Side-chain edits to a minibinder against Lentzea Immunity protein 7

The binder covered a surface of Immunity protein 7 from Lentzea formed by a helix bearing both hydrophobic and acidic side chains, the loop that follows it, and a neighbouring tryptophan-containing stretch. All structures and outcomes below were computed by a predictive model, and none was measured.

Target sequence: MPEQPSPHRQKHRQMQWSIGVLGDFVWMNLPEARPFLAERIAAEVEEAIDHDRELQPIQPMDTARDVLWYPLIQPALDAEPMDEEWVTRLLRIVREAWELEPPPWEDTRYGLRVYVLENLDVPDYLPIVERLDPALHAVIRNVIGS

Starting binder, 78 residues: MSEEEKKAEKAKKVIYQLLDRYFQGRPGGKNPEDLSEEELEEIIEFLKSLKEDVSPLVAKQIDALIKGFENKKEEKKK

The two are predicted to dock like this:
Amino acid sequence: MPEQPSPHRQKHRQMQWSIGVLGDFVWMNLPEARPFLAERIAAEVEEAIDHDRELQPIQPMDTARDVLWYPLIQPALDAEPMDEEWVTRLLRIVREAWELEPPPWEDTRYGLRVYVLENLDVPDYLPIVERLDPALHAVIRNVIGS
Amino acid sequence: MSEEEKKAEKAKKVIYQLLDRYFQGRPGGKNPEDLSEEELEEIIEFLKSLKEDVSPLVAKQIDALIKGFENKKEEKKK
């Protein structure tokens, strides 16, 4: 009879990715994101309790959309006057997150592409990215198929 | 067991599962007895943030955990 992996062993194999590699990176490196990330985690906690199921990872797309873009990056870019140090810091976080090495089931780059890079690739924002983070600007140009 | 008691027990299990998944996999992923003061502060801050967005029943379970970690942090200040 084939040996079945124990549920405990399978759970441990995924443990460091429970928030997701992107979520963990954001929590550790961007304290301003913590309230928004905690809100997403709280929602998952409540869902797991209400449905009597195990916790599921926070998907990279949800982190990129609901933690990074809407509460932080877009408002920073739209601010008048724009806080260039704050925007520069946010762009650096995105660029560093792009280089994360997640497990195969967590597509961090797809989440960042859809909800951050594509949103930056517009006339109002792309020149700002080029000026403040030329390396990230190059990533956008290469990935989105200009 | 009442439905409220069942939900509280489930909440406790889910929160321990959360802590096990998120903090055991980080540098120093360890027994609570082996956590540094800095790691304990991180867990406490995470739990405080989480408490703001959950139901009162879940918040009560989180408060108990925060108190336990704060006591452990005080023991490490010797």
């Amino acid at each position: 009879m084939p040996e079945q992996p124990s549920p405990h062993r399978q759970k441990h194999r995924q443990m460091q990715w429970s928030i997701g590699v992107l979520g963990d990176f954001v929590w550790m490196n961007l304290p301003e994101a913590r309230p928004f990330l905690a809100e997403r985690i709280a929602a998952e906690v409540e869902e797991a309790i209400d449905h009597d199921r195990e916790l599921q990872p926070i998907q990279p797309m949800d982190t990129a959309r609901d933690v990074l873009w809407y509460p932080l990056i877009q408002p920073a870019l739209d601010a008048e006057p724009m806080d260039e140090e704050w925007v520069t810091r946010l762009l650096r976080i995105v660029r560093e997150a792009w280089e994360l090495e997640p497990p195969p089931w967590e597509d961090t780059r797809y989440g960042l592409r859809v909800y951050v890079l594509e949103n930056l690739d517009v006339p109002d924002y792309l020149p700002i990215v080029e000026r403040l983070d030329p390396a990230l600007h190059a990533v956008i140009r290469n990935v989105i198929g200009s | 067991m009442s439905e409220e008691e069942k939900k509280a027990e489930k909440a406790k299990k889910v929160i321990y599962q959360l802590l096990d998944r998120y903090f055991q996999g980080r540098p120093g992923g360890k027994n609570p007895e082996d956590l540094s003061e800095e790691e304990l502060e991180e867990i406490i801050e995470f739990l405080k943030s989480l408490k703001e967005d959950v139901s009162p029943l879940v918040a009560k379970q989180i408060d108990a955990l925060i108190k336990g970690f704060e006591n452990k942090k005080e023991e490490k200040k010797k």

Target residues are labelled as such, and all others belong to the binder. Initially, binder helix 1 lay against target I49 and L55, and helix 2 against target W27, I41 and A42. Each design was made from and compared with the parent, meaning the best design up to that point.

Design 1. K10F, F46E and V54T together greatly reduced predicted binding. In the parent, K10 in helix 1 touched target D52, F46 in helix 2 rested on target W27 and I41, and loop residue V54 met target A42. The variant could not be placed reliably, so its contacts were unknown. Burying a charge at position 46 was one plausible cost.

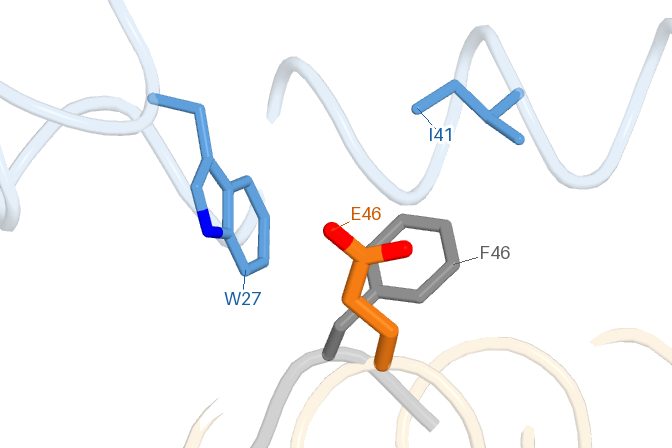
F46E near target W27 and I41, with the variant laid onto the parent's pose (old side chain gray, new orange, target blue). Only one of the repeated predictions is pictured each time, with dashes for its possible hydrogen bonds; a bond that most other predictions lack is treated as absent in the text.

Design 2. Q17N and L18Y, both in helix 1, gave a poorer predicted binder. The shorter asparagine lost the hydrogen bond to the backbone of target L55, while tyrosine kept leucine's contacts with target I41 and L55. The binder shifted, perhaps to accommodate the ring, and K10 and V58 lost their contacts.

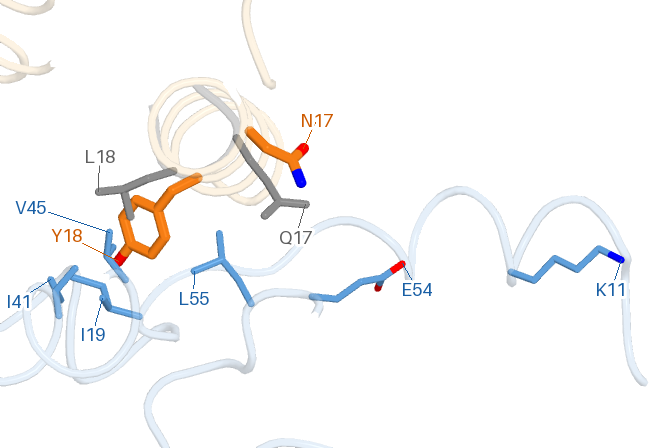
L18Y and Q17N with target I41, V45, E54 and L55.

Design 3. With D20E and R21K in helix 1, predicted binding was essentially unchanged. Position 20 made no lasting contact in either form. Lysine leaned on target W17, giving up arginine's salt bridge to target E54 and hydrogen bond to the backbone of target L55, which suggested that these polar links were replaceable.

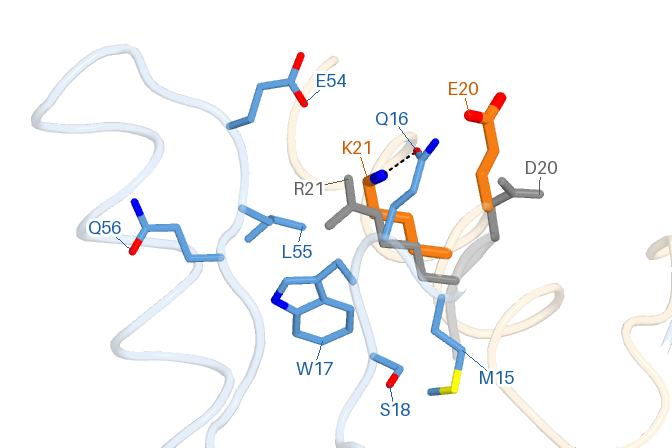
R21K and D20E with target W17, E54 and L55.

Design 4. R21M and the loop edit R26K scored about level with the parent. Methionine lay against target S18 and L55 and formed a main-chain hydrogen bond with the former. K26 lost the salt bridge to target D24 and only grazed target M28. New packing may have offset the lost charge pairs.

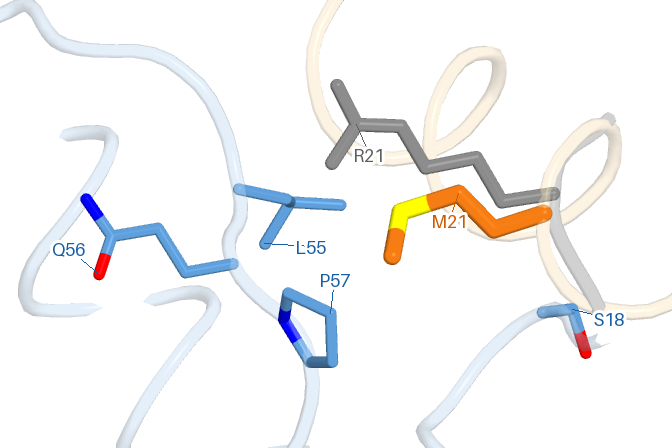
R21M with target S18 and L55, the parent laid onto the new pose.

Design 5. The helix 1 pair K10A and A11R was far inferior by the score. The original residues had touched target D52 and I49, respectively, but no dependable arrangement emerged for the variant. A long, charged arginine probably fitted badly where alanine had sat against a hydrophobic side chain.

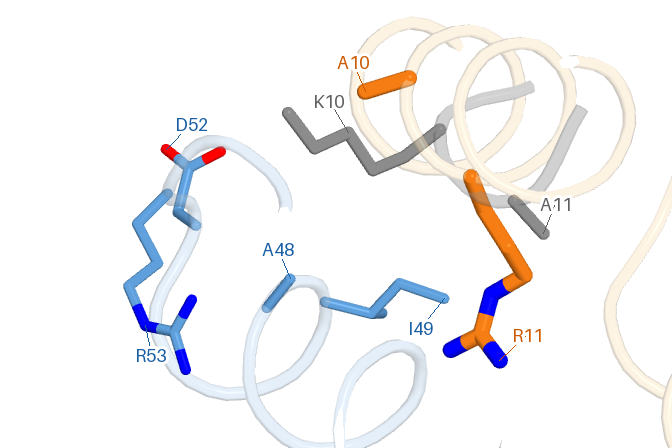
K10A and A11R with target A48, I49 and D52.

Design 6. Predicted affinity increased with K7R and F23I, and both were carried forward. In helix 1, R7 kept lysine's contact with target I49 and salt bridge to target D50, and added a bridge to target E46. Loop position 23 had no persistent contact before or after. The binder shifted and V58 left target I49. Arginine's broad charged group, able to span neighbouring acids, was the likelier contributor, although it was not tested alone.

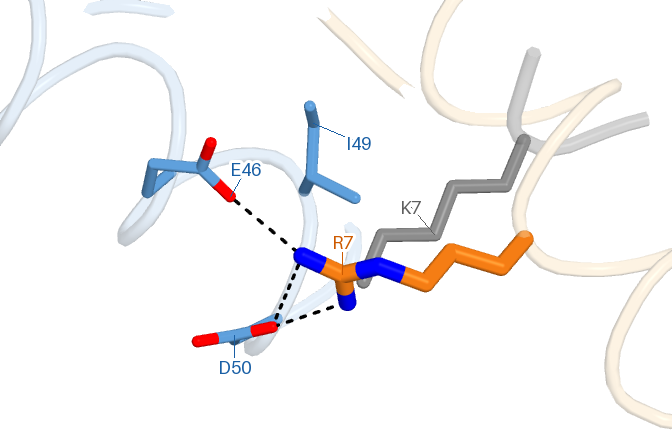
K7R with target E46, I49 and D50.

Design 7. S49L, in helix 2, greatly improved predicted binding and became part of the parent. Serine had only brushed target W27 and A38, whereas leucine settled against target W27, R34 and P35. The gain belonged to this single edit, presumably because leucine covered the nonpolar surfaces of the tryptophan, the proline and the arginine stem.

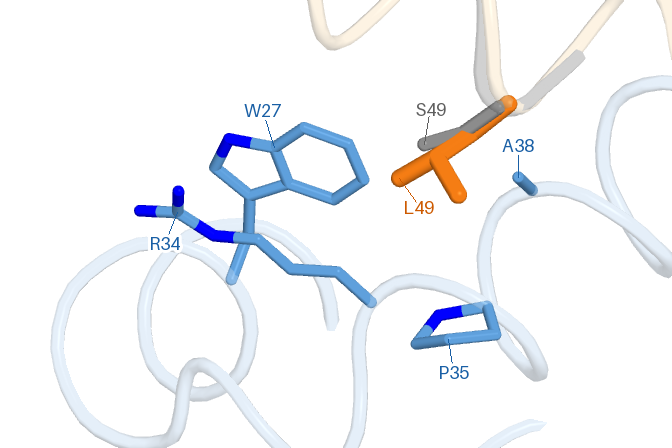
S49L with target W27, R34, P35 and A38, the parent laid onto the new pose.

Design 8. I43V made little difference to predicted affinity. Neither side chain at this helix 2 position steadily engaged the target. Y22 lost its contact with target W17, apparently at little cost.

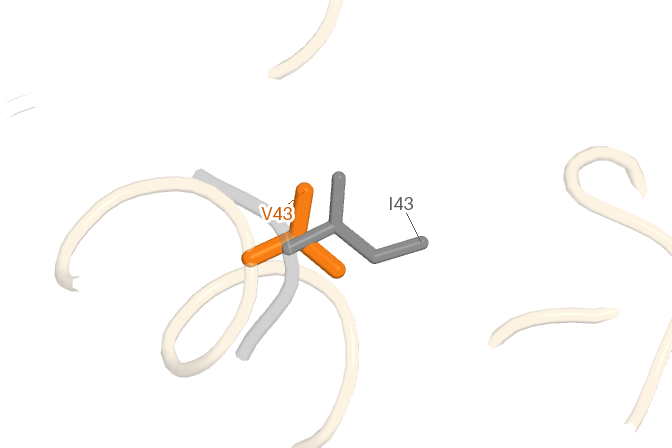
I43V, with no target residue near enough to be drawn.

Design 9. Combining A11L, Y22W and L50I produced a much poorer predicted binder. L11 still met target I49, but R7 no longer did. In helix 1, W22 contacted target W27 instead of target W17, while I50 in helix 2 kept target I41 and A42 and added target A38. Crowding by either enlarged helix 1 residue could have explained the loss.

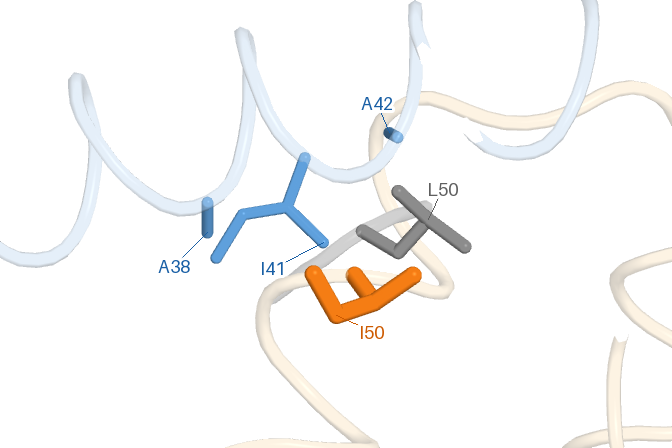
L50I with target A38, I41 and A42.

Design 10. R7K with F46Y was inferior by the score. The return to lysine removed the salt bridge to target E46, consistent with the interpretation of design 6. Tyrosine retained the contacts with target W27 and I41, though its hydroxyl might also have been unwelcome in that nonpolar site.

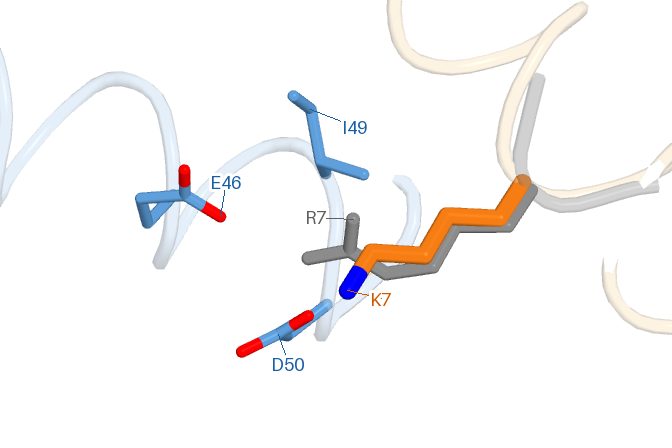
R7K with target E46, I49 and D50.

Design 11. Predicted affinity decreased sharply with R7N and L49V. Short, neutral asparagine lost the contacts with target E46, I49 and D50, and A11 also parted from target I49. Valine reached only target A38, leaving target W27, R34 and P35. Both positions appeared to need reach, but their effects could not be separated.

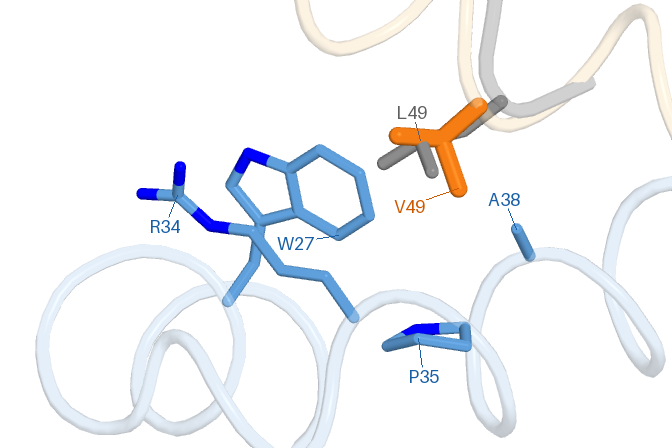
L49V with target W27, R34, P35 and A38.

Design 12. F46M left predicted binding about the same. Methionine stayed on target W27 but lost target I41, while L50 gained target A38. An aromatic ring therefore seemed dispensable when the replacement was large and hydrophobic.

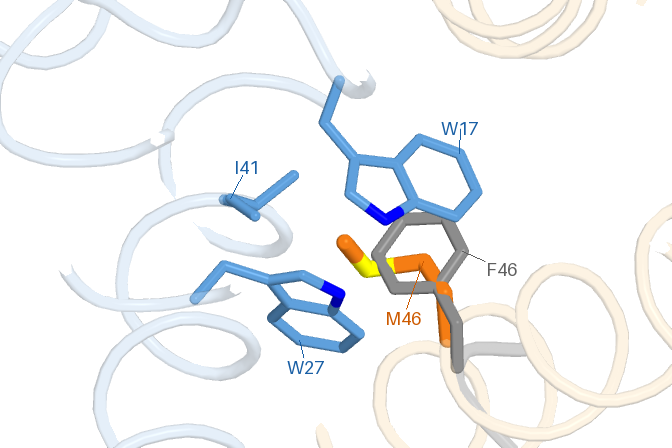
F46M with target W17, W27 and I41.

Design 13. V54R was expected to hurt binding severely. Arginine kept the contact with target A42 and even formed salt bridges to target E39 and E46. However, the binder moved, R7 lost its own bridge to target E46, and Q17 left target E54. The new charge pairs seemingly failed to repay the disruption of a site suited to a compact residue.

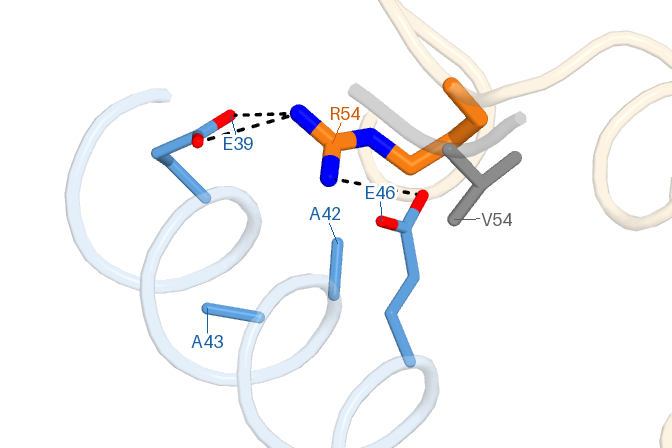
V54R with target E39, A42 and E46.

Design 14. K10F together with G29D reduced predicted binding. Phenylalanine touched target I49 as well as target D52, and loop position 29 remained without a stable contact. As the binder shifted, L18 gained target W17, but Q17 lost target E54 and its hydrogen bond to the backbone of target L55. Those losses may have outweighed the added packing.

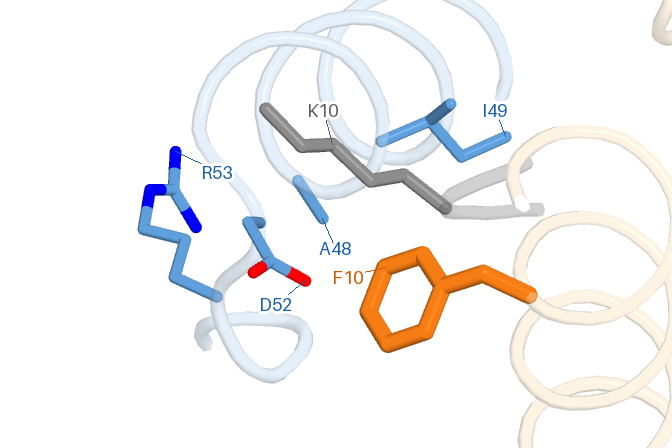
K10F with target I49 and D52.

Design 15. L50I alone was roughly neutral by the score. Isoleucine again contacted target A38 in addition to target I41 and A42. Y22 left target W17, and D53 moved away from the like charge of target E39. This tolerance pointed to A11L, Y22W or the combination as the difficulty in design 9.

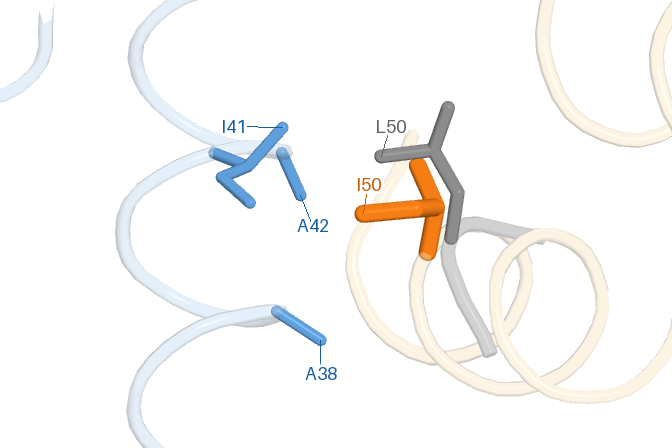
L50I beside target A38, I41 and A42.

Design 16. V14G and L18N in helix 1 caused a large decrease in predicted affinity. Valine had nestled among target V45, A48, I49 and L55, and glycine kept none of these contacts. Asparagine lost target I41 and scarcely reached target L55. The binder shifted and the salt bridges of R7 broke. Loss of a hydrophobic anchor was the likely cause, and glycine may also have loosened the helix.

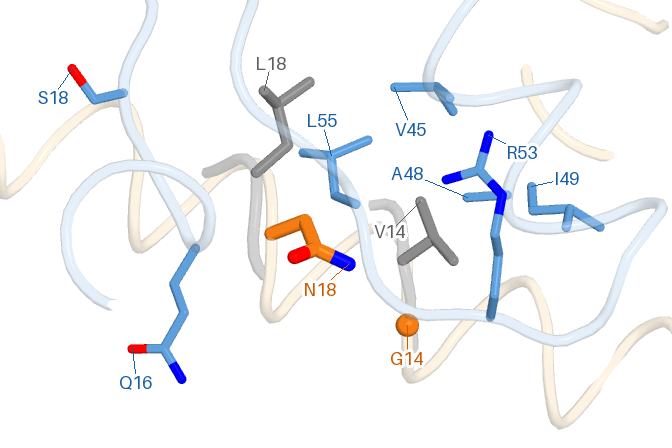
L18N and V14G with target V45, A48, I49 and L55.

Design 17. R21I, E42N and K73L yielded a better predicted binder, and all were retained. Isoleucine exchanged arginine's polar links and contact with target W17 for packing against target L55 and P57. In helix 2, where E42 had been unengaged, N42 met target W17 and hydrogen-bonded to target W27. Position 73 in helix 3 stayed out of the interface. In the shifted pose, L18 left target I41, while Y22 gained target I19 and I41 and a main-chain hydrogen bond with target S18. No single edit could be credited.

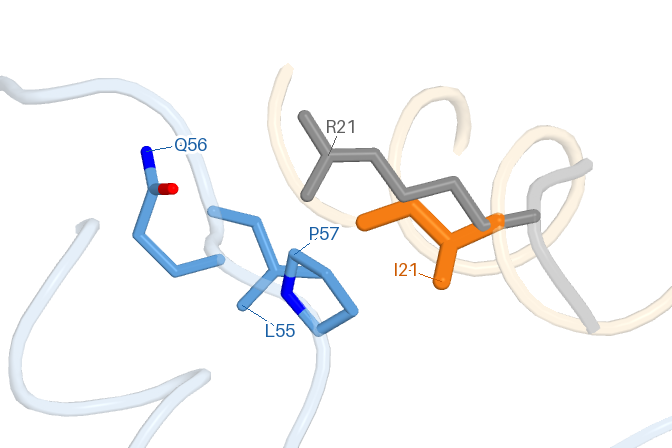
R21I with target L55, Q56 and P57, the parent laid onto the new pose.

Design 17 was the best overall, carrying K7R, R21I, F23I, E42N, S49L and K73L. It was far superior to the starting binder by the score, and its interface was predicted with confidence.

Final sequence: MSEEEKRAEKAKKVIYQLLDIYIQGRPGGKNPEDLSEEELENIIEFLKLLKEDVSPLVAKQIDALIKGFENKLEEKKK

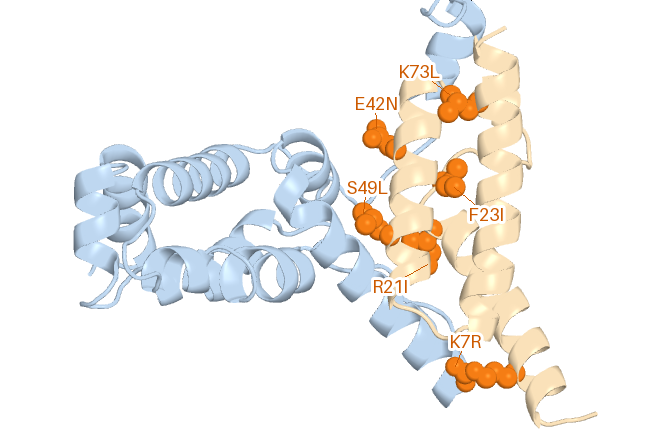
The final complex, with the target pale blue, the binder pale orange and side chains that differ from the start as orange spheres.

Overall, the predictions favored a hydrophobic interface with polar contacts at its edges. The clearest preference was for leucine at position 49, long enough to cover target W27, R34 and P35. Combined edits supported arginine at 7, facing target E46 and D50, and aliphatic residues at 14 and 18, against target L55 and its surroundings. Position 46 accepted phenylalanine or methionine, and position 50 leucine or isoleucine. Position 21 was permissive. The best design combined I21 and N42 with hydrogen bonds from Q17 and Y22 to the target backbone.

The predictions disfavored arginine at 54, despite its new salt bridges. Less certainly, because these edits came in groups, they argued against bulk at 11, phenylalanine at 10, charge at 46, and shortened side chains at 7, 14, 17 or 49.